The binder covered a patch of a cytosolic protein from Caldalkalibacillus thermarum where largely hydrophobic strands and a loop ran between an acidic helical stretch on one side and basic side chains on the other.

Target sequence: MGWRDFLSNRVETSDTHPNENLKTRYYKTTQQQAMRFLKDLIEQDSRLRLLSYSEEHAEITAEYIKPKKAFMVISVIMVFPYRTAVDFTISTQTLWPTDWGFSRNQVQYFYRKLDGRFEFAGTGLGAQKG

Starting antibody Fv: VH: QVQLQQPGTDLVKPGASVKLSCKASGYALTSTVVHWVKQRPGQGLEWIGNIFPKKGKVNQNEKFKNKATLTVDKSSSTAYMHLSSLTSEDSAVYYCAIIYGDPIYWGQGTTLTVSS VL: DIVMTQSQKFMSTSVGDRVSVTCKASQNIDNDVAWYQQKPGQSPKALIYSASIRASGVPDRFTGSGSGTDFTLTISDVQSEDLTEYFCEQHDSIPFTFGGGTKLEIK

Residues are numbered sequentially along each chain. All structures and binding outcomes here were computational predictions, and none was measured.

The first design combined heavy Phe52→His, light Asp92→His and light Ile94→Val, and was inferior to the start by the score. In CDR-H2, Phe52 had spanned the target's Ile77, Val79 and Leu125, whereas the more polar histidine reached only Ile77. In CDR-L3, the shorter valine kept target Ala127 but lost Leu125, and position 92 stayed peripheral. Thinner hydrophobic coverage was a plausible cause, though no one replacement could be blamed.

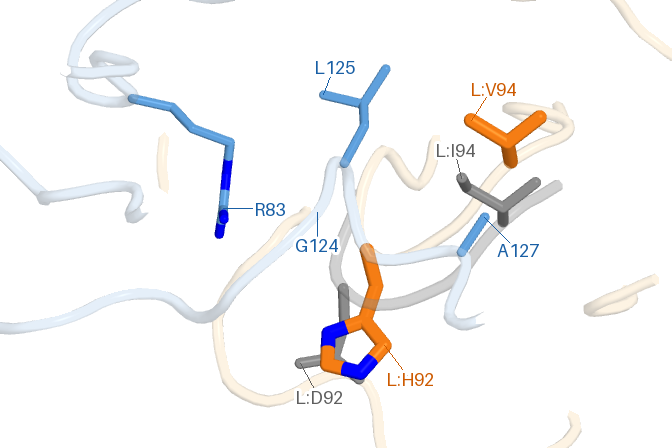
Light Ile94→Val and Asp92→His near target Arg83, Leu125 and Ala127, with old side chains gray, new ones orange and target residues blue. Dashes in these pictures mark polar contacts in a single prediction; a bond that most other predictions lack is treated as absent in the text.

With heavy Thr30→Ile and Phe52→Leu, predicted affinity fell. Position 30, in CDR-H1, only skimmed the target's helical stretch with either side chain. Leucine kept position 52 hydrophobic but merely grazed target Val79, and nearby heavy Lys55 switched its salt bridge from target Glu12 to Asp87.

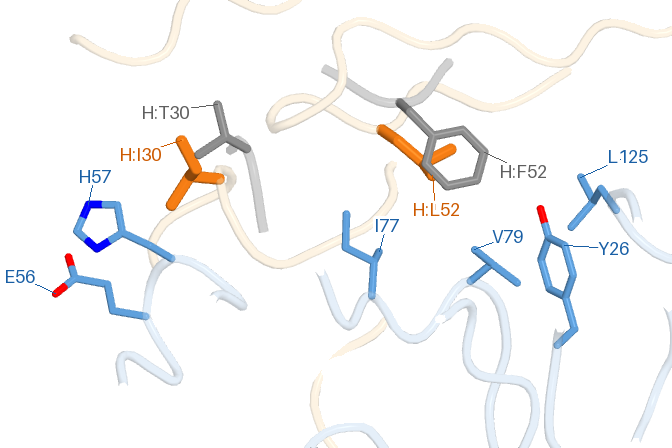
Heavy Phe52→Leu and Thr30→Ile with target Glu56, His57, Ile77, Val79 and Leu125.

Heavy Phe52→Val on its own was predicted to be harmful. Valine made only a glancing contact with target Ile77, and light Phe96 lost its hold on target Leu125. Taken with the histidine and leucine designs, this suggested that the site needed the reach of a broad, nonpolar ring.

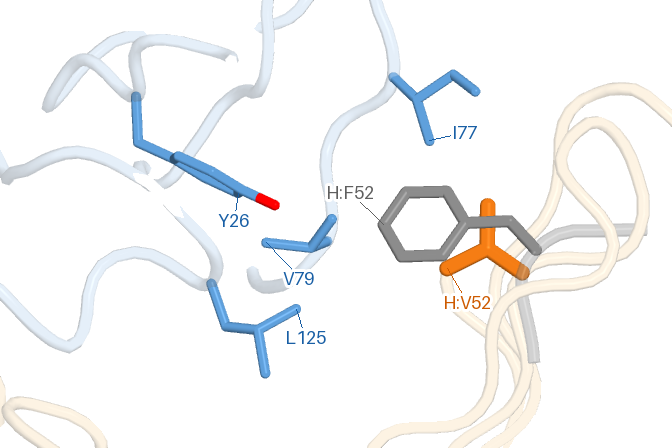
Heavy Phe52→Val beside target Tyr26, Ile77, Val79 and Leu125.

Light Phe96→Ala was superior to the start by the score and became the running best. This CDR-L3 phenylalanine had rested on target Leu125, while the alanine met Phe80. Heavy Ile99 lost target Val79, but heavy His35 now pressed against it, light His91 gained target Pro81, and heavy Ala28 gained target His57. Removing the ring may have let the target's central strand settle more snugly between the two chains.

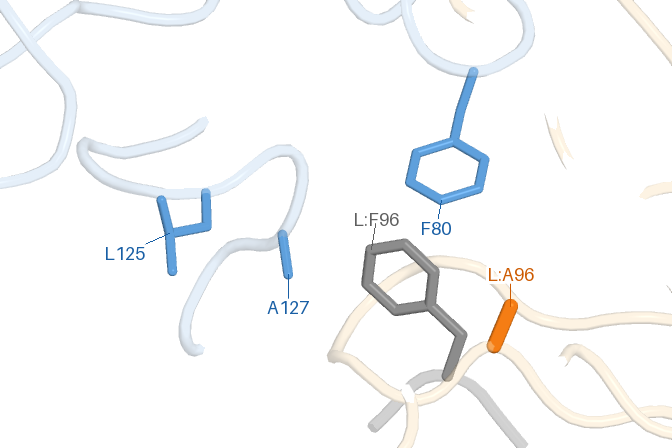
Light Phe96→Ala with target Phe80, Leu125 and Ala127.

Predicted affinity rose with heavy Ala28→Pro and light Tyr49→Val, and both were carried forward. Proline, in CDR-H1, lay against target Glu56 as well as the His57 that alanine had touched, and may also have stiffened the loop. At framework position 49, valine met the same target residues as tyrosine, Pro81 and Tyr82. A salt bridge from light Asp30 to target Lys28 disappeared. The two replacements' contributions could not be separated.

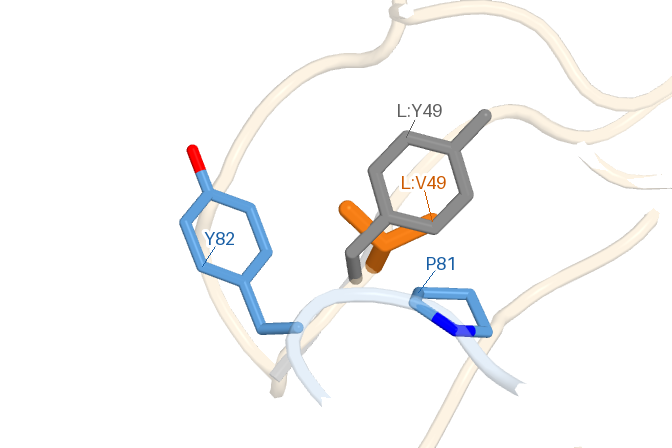
Light Tyr49→Val next to target Pro81 and Tyr82.

A design carrying heavy Pro28→Glu, heavy Thr32→Tyr and light Ser50→Pro was far inferior to the running best by the score. Glutamate lost the contact with target Glu56 and brought a negative charge toward an acidic surface. Tyrosine traded threonine's faint touch on target Ile77 for equally faint ones on Gln31, Glu55 and Glu56. Light Pro50 sat more firmly on target Tyr82, and light Asp30 and Asp92 gained salt bridges, so the damage plausibly arose in CDR-H1.

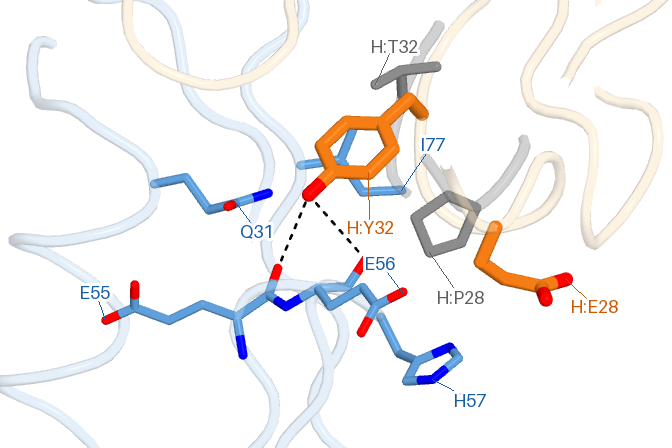
Heavy Pro28→Glu and Thr32→Tyr near target Gln31, Glu55, Glu56, His57 and Ile77.

Heavy Lys54→Arg was predicted to be harmless, with no real gain, so lysine stayed. This CDR-H2 lysine had formed a salt bridge with target Glu59. Arginine instead hydrogen-bonded to the target's Ser75 and the backbone of His57, apparently an even exchange.

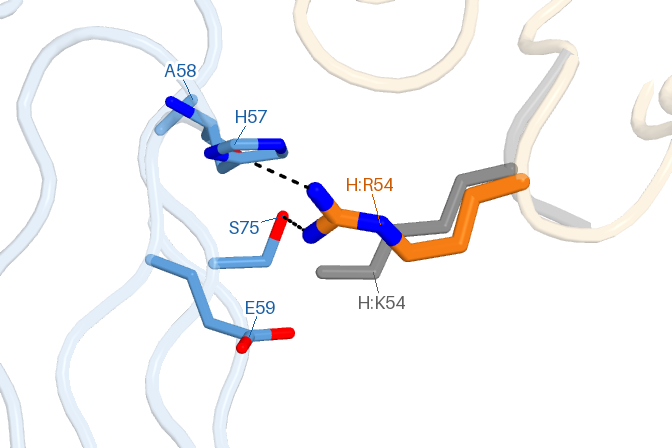
Heavy Lys54→Arg with target His57, Glu59 and Ser75.

Heavy Tyr100→Val lowered predicted affinity. The CDR-H3 tyrosine had only brushed target Glu56, and valine made no lasting contact. So small a loss hardly explained the result; the ring may have been supporting the loop's shape.

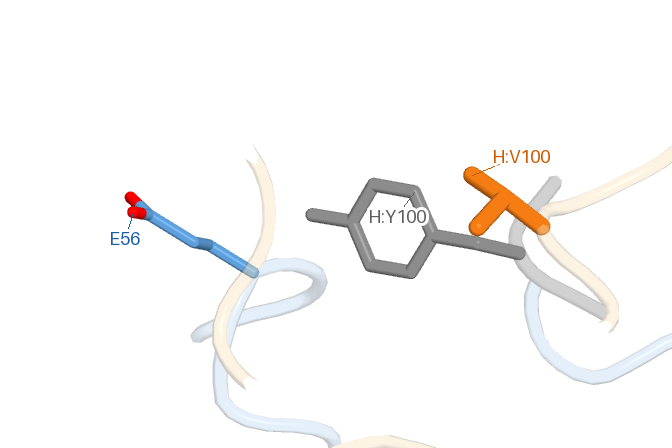
Heavy Tyr100→Val near target Glu56.

Predicted affinity fell sharply with heavy Ser31→Asn and light Asp92→Glu. Serine had hydrogen-bonded to the backbone of target Glu56 and leaned on His57. The larger asparagine lost both interactions and lay against Glu56 and Ala58. Meanwhile, light position 92 moved its salt bridge from target Lys129 to Arg83. A poorer fit against the helical stretch seemed likely, although neither replacement was tested alone.

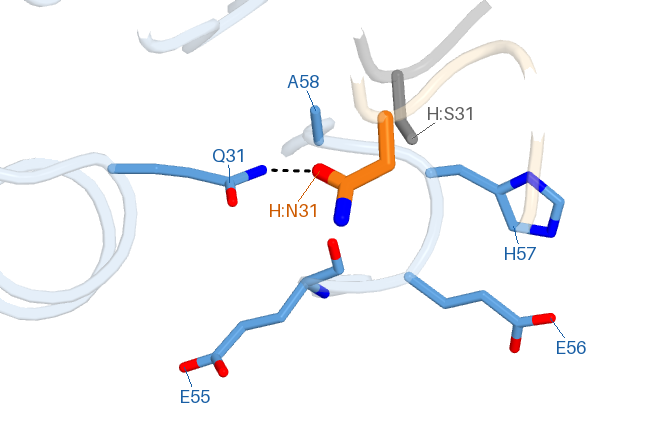
Heavy Ser31→Asn with target Glu56, His57 and Ala58.

Heavy Thr32→Ile was predicted to be very harmful. Both side chains only grazed target Ile77, but heavy His35 stopped packing against target Val79, while heavy Lys54 moved onto Ile77. Since tyrosine here had also accompanied a steep fall, threonine's small size or its hydroxyl may have helped hold CDR-H1 in position.

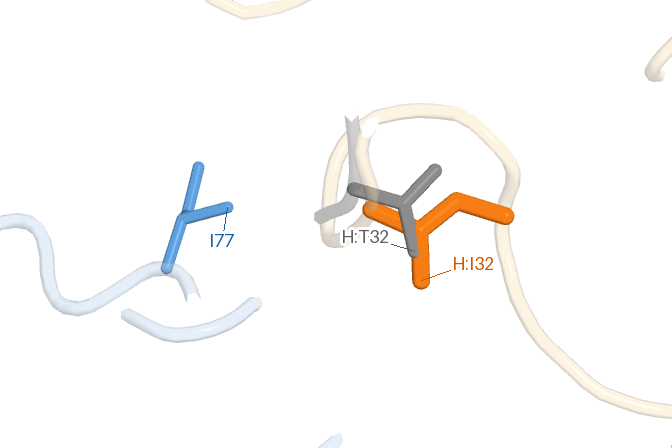
Heavy Thr32→Ile beside target Ile77.

The design with heavy Gly101→Pro was inferior by the score. Either residue made only slight contact with target Met78, and there were gains elsewhere, including heavy Tyr100 against target Gln31. The contacts did not account for the decline; proline's restricted backbone may have suited this part of CDR-H3 poorly.

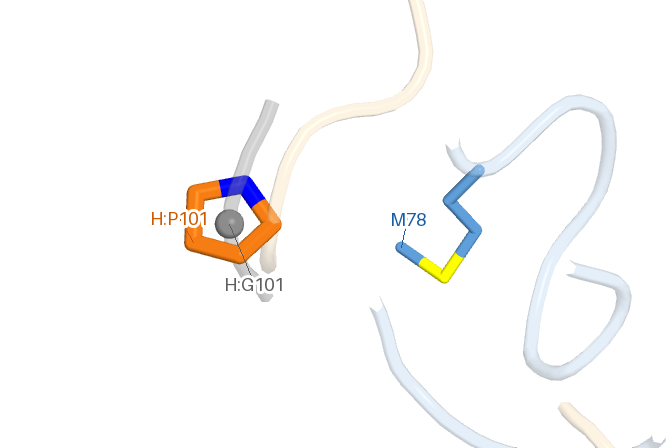
Heavy Gly101→Pro beside target Met78.

Together, heavy Lys54→Arg, Gly101→Gln and Asp102→Met raised predicted affinity and gave a new running best. Arginine repeated its earlier exchange of bonds, and glutamine lightly touched target Gln31, Glu55, Glu56 and Met78. The clearest change was at position 102, where aspartate had made no persistent contact and the flexible, nonpolar methionine settled against target Thr30, Met78 and Tyr82. Heavy Ile99 let go of Met78, and light Asp92 swapped its bridge to target Lys129 for a backbone hydrogen bond to Arg83. Because arginine alone had been neutral, the gain probably came from the CDR-H3 pair.

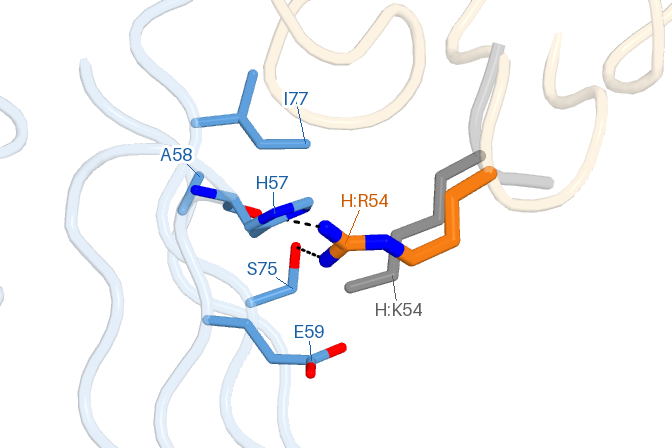
Heavy Lys54→Arg among target His57, Glu59, Ser75 and Ile77.

Heavy Arg54→Lys with Asn59→Asp left predicted affinity about level, and neither was kept. Lysine recovered its salt bridge to target Glu59. Asn59, in CDR-H2, had rested on target Leu125, whereas aspartate sat near the like-charged target Asp15. Any repulsion seemed small or offset, perhaps by a new hydrogen bond from heavy Lys55 to the backbone of target Thr13.

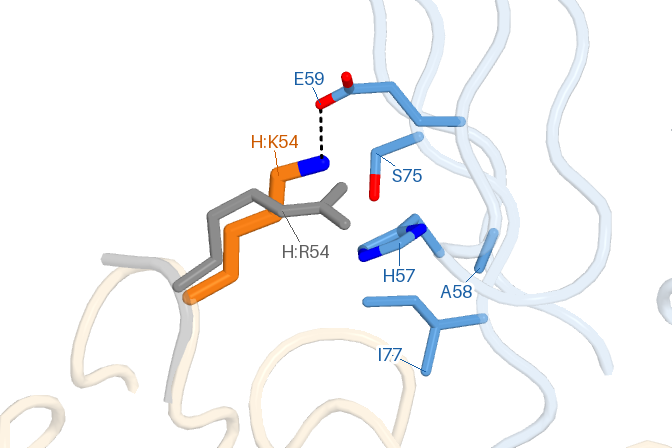
Heavy Arg54→Lys among target His57, Glu59, Ser75 and Ile77.

Heavy Ile99→Leu and light Ile94→Phe were jointly predicted to be harmless but no improvement, so the running best stood. Leucine added target Met78 to isoleucine's Phe80 and Pro81. Phenylalanine kept target Leu125, reached Gln128 and made a backbone hydrogen bond with Lys129. Against these and other gains, heavy Ser31 and light Asp92 lost their hydrogen bonds to target Glu56 and Arg83, which may have evened the balance.

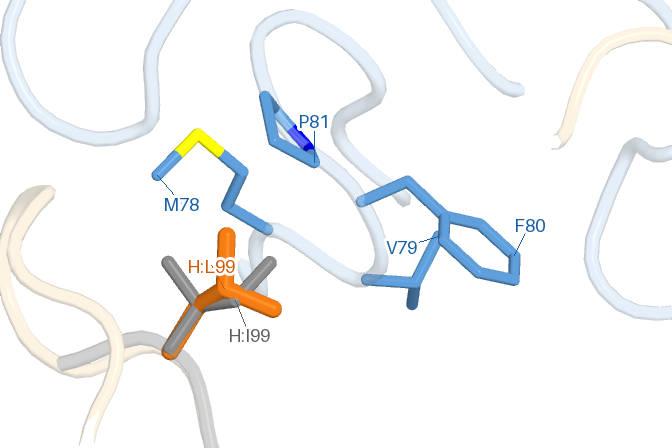
Heavy Ile99→Leu with target Met78, Val79, Phe80 and Pro81.

The best design overall carried heavy Ala28→Pro, Lys54→Arg, Gly101→Gln and Asp102→Met, with light Tyr49→Val and Phe96→Ala. It was far superior to the start by the score, and its interface was predicted with confidence.

Final Fv: VH: QVQLQQPGTDLVKPGASVKLSCKASGYPLTSTVVHWVKQRPGQGLEWIGNIFPRKGKVNQNEKFKNKATLTVDKSSSTAYMHLSSLTSEDSAVYYCAIIYQMPIYWGQGTTLTVSS VL: DIVMTQSQKFMSTSVGDRVSVTCKASQNIDNDVAWYQQKPGQSPKALIVSASIRASGVPDRFTGSGSGTDFTLTISDVQSEDLTEYFCEQHDSIPATFGGGTKLEIK

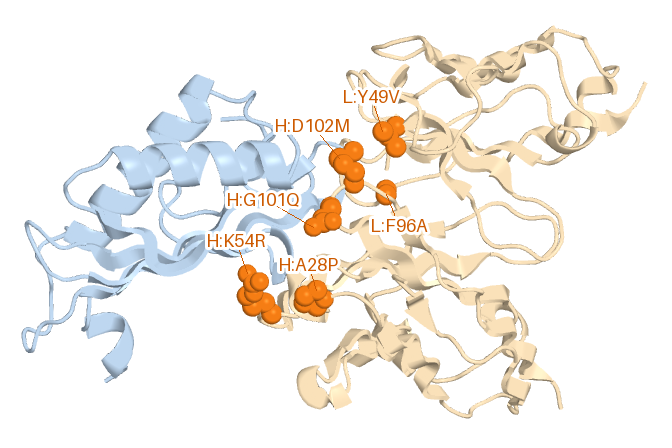
The final complex, with the target pale blue, the binder pale orange and side chains that differ from the start as orange spheres.

Above all, the predictions favored close, largely nonpolar coverage of the target from Ile77 to Tyr82. That meant phenylalanine at heavy 52, an aliphatic side chain at heavy 99 and a small one at light 96, with methionine at heavy 102 probably adding to the fit. Heavy Val33 and His35 and light His91 completed this core, while hydrophobic residues at light 49, 53 and 94 covered target Pro81, Tyr82 and Leu125.

Along the target's Glu56 and His57, the favored CDR-H1 was compact, with heavy Pro28, Ser31 and Thr32. Around the rim, heavy Lys55 and Lys57 paired with target Glu12 and Asp15, light Asp32 paired with target Lys28, and heavy 54 accepted either lysine or arginine. The predictions argued against shrinking heavy Phe52 or Tyr100, enlarging heavy Thr32 or placing proline at heavy 101, and less certainly against glutamate at heavy 28 or asparagine at heavy 31. Extra salt bridges at the edge appeared in several inferior designs and seemed no substitute for a good fit at the center.